The site addressed here, on a PTS EIIA type-2 domain-containing protein from Bacillales, poses a problem of mixed chemistry. Its helices and loops interleave aliphatic and aromatic side chains with polar and positively charged ones, so a binder must cover nonpolar surface without stranding groups that need water or a partner. All structures and binding outcomes below are computed predictions, with no measured affinities behind them.

Target sequence: MRFLDTSLISLDVEAKDAQEAIRAAGQLLVEIGAAEDSYVEAMLTAFQEQGPYIVVAPHIAIPHAKAESGVHEASVSFVRLKQPVAFGHPENDPVELVFALGSSSSSEHIDLLRRLTTLLNEPTNIEALKAARTPEDIEGLIESSIIEQGE

Starting 67-residue minibinder: SNYGDISLLEKRLKSFAYVSDDEKMVNEVVDSFIEDVKKAGDPDAAENVAKLEEIKKEHKELLKARQ

Here is the predicted structure of the unmutated complex.
């Protein structure tokens, strides 16, 4: 499982629309070998079908797909957009923070969602994600969250 | 503890449930937080557990309506 390690983080990413933002986050999963290109296409298709409700909190989207055959390792990537982008959500737009979830099983998906929900349940974590200067700043935040949660 | 006031957690979990058609997955994620609420032992733990249990119930009704 690879949850937001530094190779899965990209800051100040330029994207002109939601599809580019989703692709940027999904491409991080592909670049580390956790997912195939077909999984990125599945996330884009899921967005077209489900609409903007993957924007689960103010300014935060969690693109994912059911196509488990394109994922080799459970992983979460993070993209912070340089300019916030509209996904079409009536209340939570515009999106600045994008977390792409890749899992090959329901148990992996459960674990990723639990970890991500725990991170996002602390408003100070959200502010730290917005303020981070480097992926290493976020790695330190993740380490602290895991320690408080699981020690 | 992080589980004394669950209003934000409740909002997060409702949003995740809304976009999911996997009842088992949603139930297991919510149950994992129910266990955390019980372990934390905050004064309102019983009421907070009941709020989280309602999320599972509402999601089940949502899935029935979508069928």
């Amino acid at each position: 499982m690879r949850f937001l390690d530094t190779s899965l983080i990209s800051l100040d990413v330029e994207a002109k629309d939601a599809q580019e933002a989703i692709r940027a986050a999904g491409q991080l999963l592909v670049e580390i070998g956790a997912a195939e290109d077909s999984y990125v296409e599945a996330m884009l298709t899921a967005f077209q079908e489900q609409g903007p409700y993957i924007v689960v909190a103010p300014h935060i989207a969690i693109p994912h797909a059911k196509a488990e055959s394109g994922v080799h390792e459970a992983s979460v990537s993070f993209v912070r957009l340089k300019q916030p982008v509209a996904f079409g959500h009536p209340e939570n737009d515009p999106v600045e923070l994008v977390f792409a979830l890749g899992s090959s099983s329901s148990s992996e998906h459960i674990d990723l969602l639990r970890r991500l929900t725990t991170l996002l349940n602390e408003p100070t974590n959200i502010e730290a994600l917005k303020a981070a200067r480097t992926p290493e700043d976020i790695e330190g935040l993740i380490e602290s969250s895991i320690i408080e949660q699981g020690e | 503890s992080n589980y004394g006031d669950i209003s934000l957690l409740e909002k997060r979990l409702k949003s995740f449930a809304y976009v999911s058609d996997d009842e088992k997955m949603v139930n297991e994620v919510v149950d994992s937080f129910i266990e955390d609420v019980k372990k934390a032992g905050d004064p309102d733990a019983a009421e907070n557990v009941a709020k989280l249990e309602e999320i599972k119930k509402e999601h089940k009704e949502l899935l029935k309506a979508r069928q």

The binder meets the target mainly through helix 1, helix 2 and the loop between them. Each mutant is built from, and compared with, the best design so far, called the parent. Edits always refer to the binder.

When introduced into this binder, p.Phe16Arg is predicted to impair binding. Phe16, in helix 1, rests against target Val56, Ile62 and Thr117, whereas the mutant cannot be placed reliably. A charged guanidinium group is probably a poor substitute for a ring on this largely nonpolar patch.

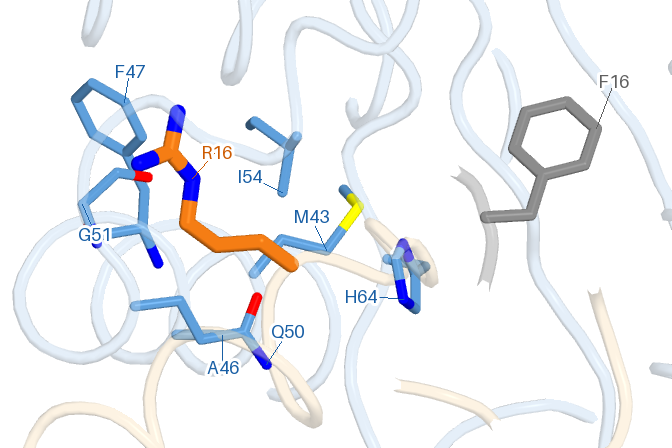
The p.Phe16Arg edit, overlaid on the parent pose near target Phe47, Ile54 and His64, with the old side chain gray, the new one orange and target residues blue. In every panel, a dashed line is a polar contact in that particular model; the text follows the consensus of the predictions, so the two can differ.

Against the parent, p.Leu9Phe likely loses on binding by a wide margin. Leu9, in helix 1, touches target Asn121 and hydrogen-bonds to it through the backbone. With phenylalanine, no dependable binding mode emerges. Since both residues are hydrophobic, the bulk and rigidity of the ring may be the difficulty.

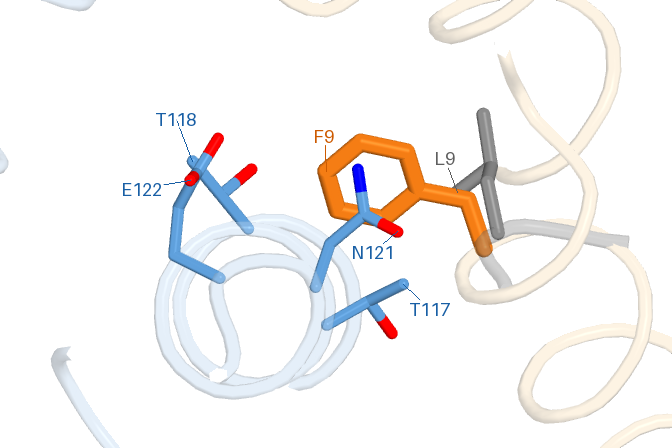
The p.Leu9Phe edit, overlaid on the parent pose near target Thr117, Thr118 and Asn121.

It would seem that p.Val29Leu leaves predicted affinity higher. Val29, in helix 2, reaches only target Ile110, while leucine also reaches Leu113 and Arg114. The longer side chain plausibly covers more of the target helix in this arrangement. The mutant becomes the parent.

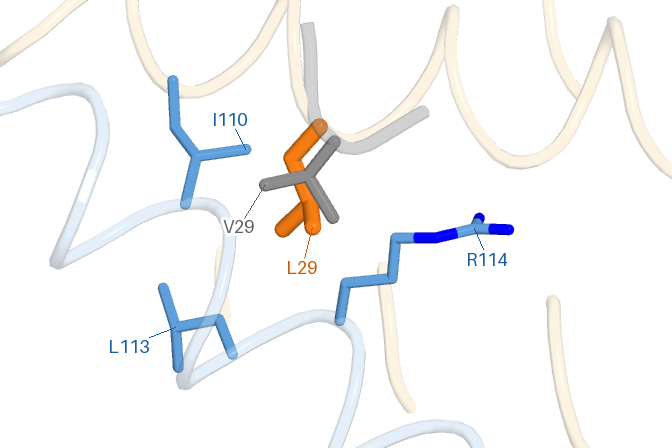
The p.Val29Leu edit with target Ile110, Leu113 and Arg114.

In this background, p.Leu9Arg + p.Met25Gly severely impairs modelled binding. In the parent, the Leu9 backbone bonds to target Asn121, and Met25 of helix 2 lies against target His109, Ile110 and Leu113. The mutant's placement is uncertain. Glycine removes a hydrophobic side chain and tends to destabilize helices, while arginine adds length and charge; either could be responsible.

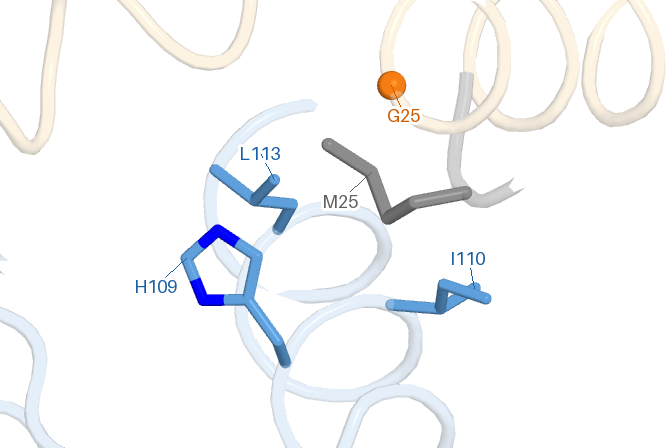
The p.Met25Gly edit, overlaid on the parent pose near target His109, Ile110 and Leu113.

Compared with the parent, p.Phe16Trp + p.Asp36Glu likely ties on binding. Phe16 now contacts target Val56, Ile62, Leu113 and Thr117, of which tryptophan retains Ile62 and Leu113. In helix 2, Asp36 forms a salt bridge with target Arg114, but the longer glutamate finds no stable partner. The lost contacts do not explain the tie, although it suggests that a larger aromatic is tolerated at position 16. The parent is retained.

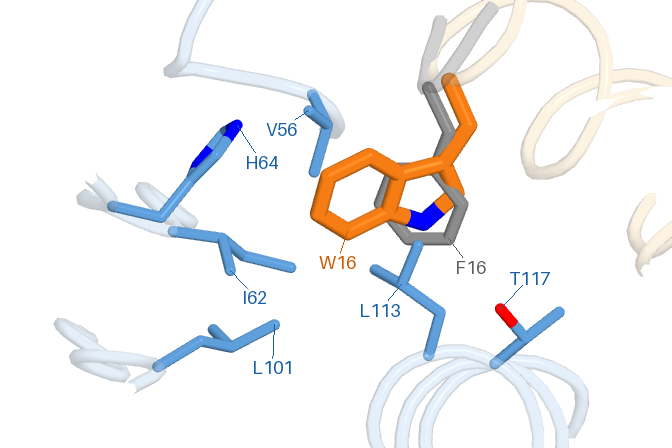
The p.Phe16Trp edit with target Val56, Ile62, Leu113 and Thr117.

It appears that p.Arg12Lys leaves computed affinity lower. Arg12, in helix 1, touches target Ala57 and donates a hydrogen bond to the backbone of target Leu120. Lysine keeps both interactions and adds contact with Thr117 and Leu120, so the contacts do not account for the decline. One possibility is that its compact charge is harder to shield from water than the diffuse charge of arginine.

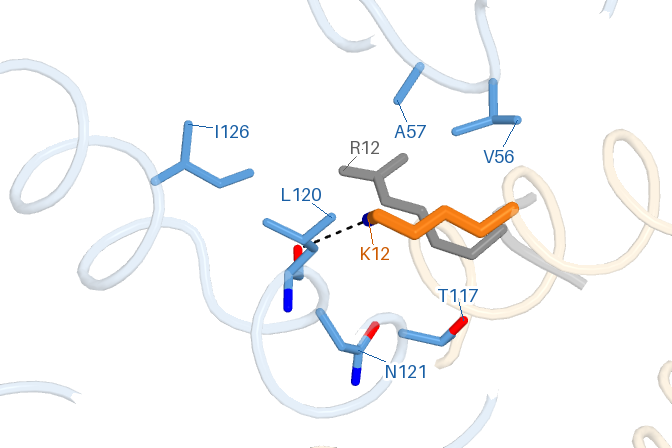
The p.Arg12Lys edit with target Ala57, Thr117 and Leu120.

When introduced into the parent, p.Leu8Glu + p.Tyr18Arg is expected to weaken binding greatly. At opposite ends of helix 1, Leu8 meets target Asn121 and Pro123, and Tyr18 meets target Tyr53. The mutant has no well-defined position on the target. Both edits replace a packing side chain with a charged one, a plausible cost that cannot be divided between them.

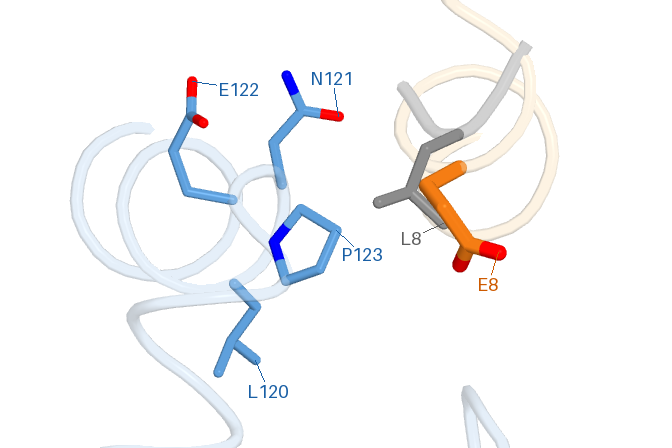
The p.Leu8Glu edit with target Leu120, Asn121, Glu122 and Pro123.

Set against the parent, p.Phe33Asp likely loses heavily on binding. Phe33, in helix 2, lies across target Arg114 and Thr117, and the aspartate mutant yields no trustworthy complex. A carboxylate might look like a natural partner for arginine, but it apparently cannot replace the broad surface of the ring.

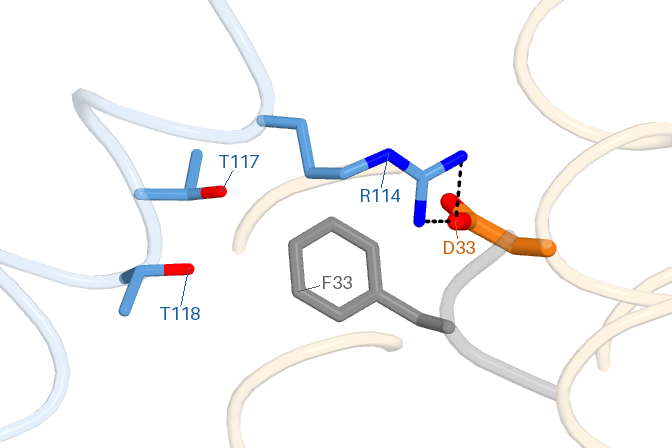
The p.Phe33Asp edit with target Arg114, Thr117 and Thr118.

It would seem that p.Asn2Tyr + p.Ser32Asp leaves predicted affinity far lower. Asn2, in the N-terminal loop, only grazes target Glu122, whereas Ser32 of helix 2 both touches and hydrogen-bonds to target Arg114. How the mutant would dock is unresolved. Aspartate may disturb the polar arrangement around that arginine, which already pairs with binder Asp36, but the bulky tyrosine could also be at fault.

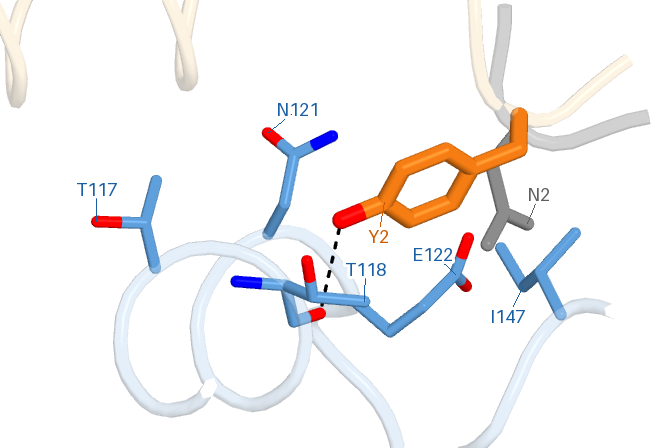
The p.Asn2Tyr edit with target Thr118, Asn121 and Glu122.

On its own, p.Leu9Met impairs modelled binding. Methionine preserves the backbone hydrogen bond to target Asn121 and adds packing against that residue, so the contacts offer no explanation. Together with the phenylalanine result, this suggests that hydrophobicity alone is insufficient at position 9 and that the shape of leucine matters.

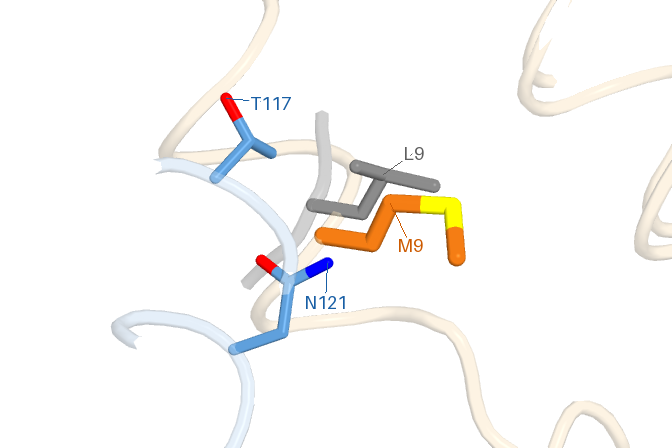
The p.Leu9Met edit with target Thr117 and Asn121.

Against the parent, p.Leu29Gln + p.Asp36Thr likely loses on binding, and by a large amount. Leu29 covers target Ile110, Leu113 and Arg114, and Asp36 pairs with the charge of Arg114. The mutant cannot be positioned with any certainty. Placing an amide on nonpolar surface while removing the counter-charge may loosen helix 2, though the effects are not separated.

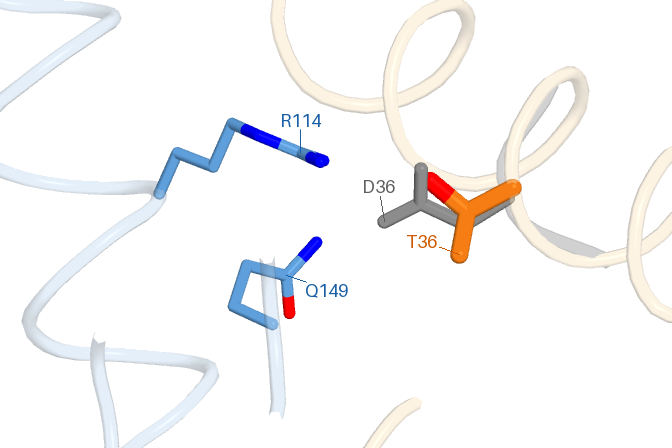
The p.Asp36Thr edit, overlaid on the parent pose near target Arg114 and Gln149.

It appears that p.Leu9His + p.Phe16Ser leaves computed affinity much lower. The parent has the Leu9 backbone bond to target Asn121 and the Phe16 ring among target Val56, Ile62, Leu113 and Thr117; the mutant lacks a credible docked structure. Serine is presumably too small and polar to fill in for that ring, and histidine puts a polar ring where phenylalanine already fares poorly. Both may contribute.

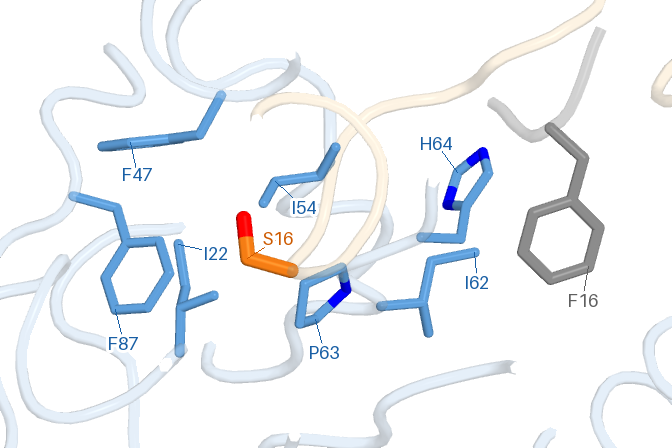
The p.Phe16Ser edit, overlaid on the parent pose near target Ile54, Ile62 and His64.

When introduced into this binder, p.Phe33Lys is predicted to impair binding severely. The ring that covers target Arg114 and Thr117 is gone, and no reliable complex results. Lysine could be repelled by the arginine, but aspartate also fares badly here, so loss of the large nonpolar surface is the simpler inference.

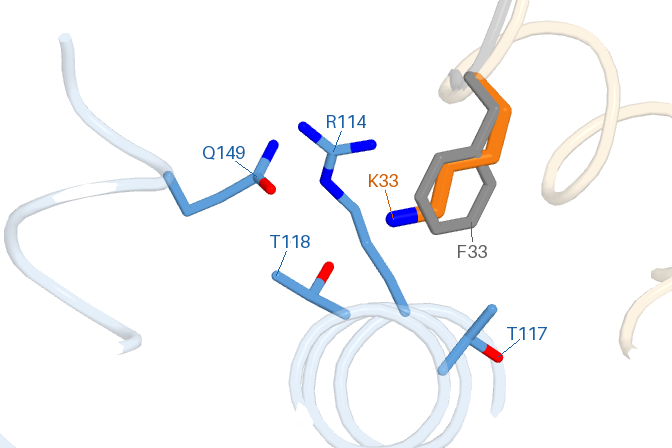
The p.Phe33Lys edit, overlaid on the parent pose near target Arg114, Thr117 and Thr118.

Relative to the parent, p.Tyr18Ile + p.Asp36Glu likely loses on binding. Isoleucine still touches target Tyr53, as Tyr18 does, while Glu36 again gives up the salt bridge to target Arg114. Because Glu36 also occurs in a mutant that ties, suspicion falls on the loss of aromatic pairing with Tyr53. Neither edit is tested alone, however, and Trp16 could have masked a cost of Glu36.

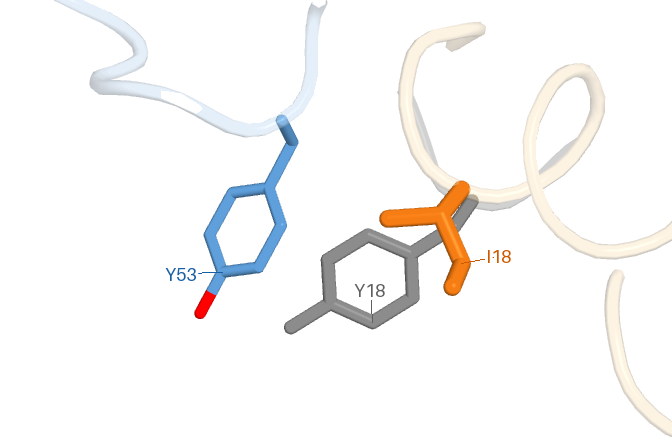
The p.Tyr18Ile edit with target Tyr53.

It would seem that p.Arg12Met + p.Ser20Gln leaves predicted affinity far higher. Met12 gives up the arginine's hydrogen bond to the target Leu120 backbone, keeps contact with Ala57, and extends to Val56, Thr117, Leu120 and Asn121. In the connecting loop, Ser20 has no persistent partner, whereas Gln20 hydrogen-bonds to target His64.

Elsewhere, binder Lys11 gains a salt bridge with target Glu91, while binder Leu8 leaves target Pro123, binder Met25 leaves target Leu113, and binder Ser15 loses its bond to the target Val56 backbone. An uncharged, flexible side chain plausibly suits the mostly nonpolar surroundings of position 12, but glutamine may share the credit. Both edits are carried forward.

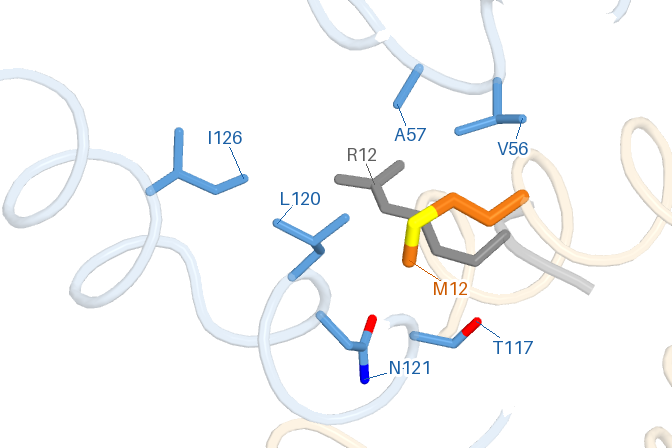
The p.Arg12Met edit with target Val56, Ala57, Thr117, Leu120 and Asn121.

When introduced into this new parent, p.Leu29Val improves modelled binding. The binder shifts on the target: Leu29 contacts target Leu113 and Arg114, whereas the restored valine meets Ser106, His109 and Ile110. Binder Asn2 gains a hydrogen bond to target Thr118, and binder Leu8 and Leu9 settle against target Leu120 and Thr117, respectively. The Leu9 backbone bond to Asn121, the Lys11 salt bridge and the contact of Met12 with Leu120 are lost.

Since the opposite edit helps in the starting design, the preferred size at position 29 apparently depends on the rest of the interface. Valine is kept.

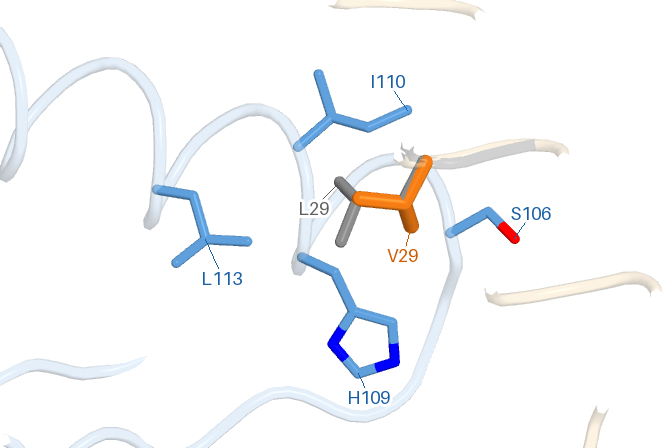
The p.Leu29Val edit, with the previous binder overlaid on the new pose near target Ser106, His109, Ile110 and Leu113.

This mutant is the best design overall. It differs from the start only by p.Arg12Met + p.Ser20Gln, is predicted to bind far better, and has a confidently modelled interface, although Gln20 no longer shows its bond to target His64.

Final sequence: SNYGDISLLEKMLKSFAYVQDDEKMVNEVVDSFIEDVKKAGDPDAAENVAKLEEIKKEHKELLKARQ

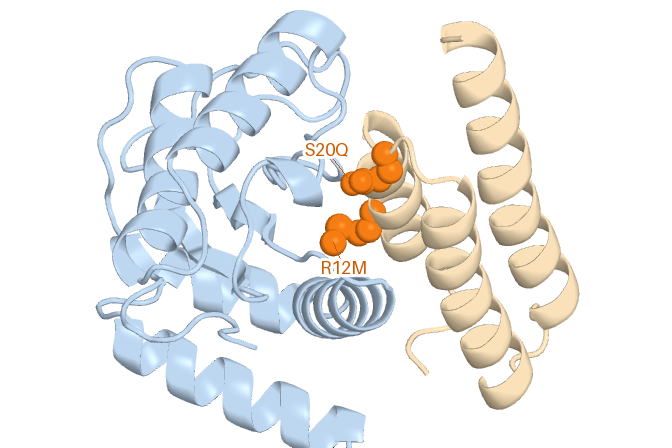
The final complex, with the target pale blue, the binder pale orange and the side chains that differ from the start as orange spheres.

For this target, the predictions favor a hydrophobic face spanning both binder helices. On helix 1, they favor Leu8 and Leu9 near target Thr117, Met12 (tested only together with Gln20) against target Val56, Ile62 and Leu116, an aromatic at position 16 against target His109 and Leu113, and probably Tyr18 beside target Tyr53. On helix 2, they favor Phe33 across target Ile110, Leu113 and Arg114, supported by Met25 and by an aliphatic residue at position 29 sized to the pose.

Polar contacts complete the modelled interface: binder Ser32 and Asp36 engage target Arg114, and binder Asp21 pairs with target Lys66, although none is tested in isolation and the Asp36 salt bridge can be lost without a net penalty. The predictions disfavor charge at positions 16 and 33, lysine at position 12, and phenylalanine or methionine in place of Leu9. Evidence from paired edits also argues, less firmly, against making positions 8, 18 or 29 charged or more polar, or stripping the side chain from position 25.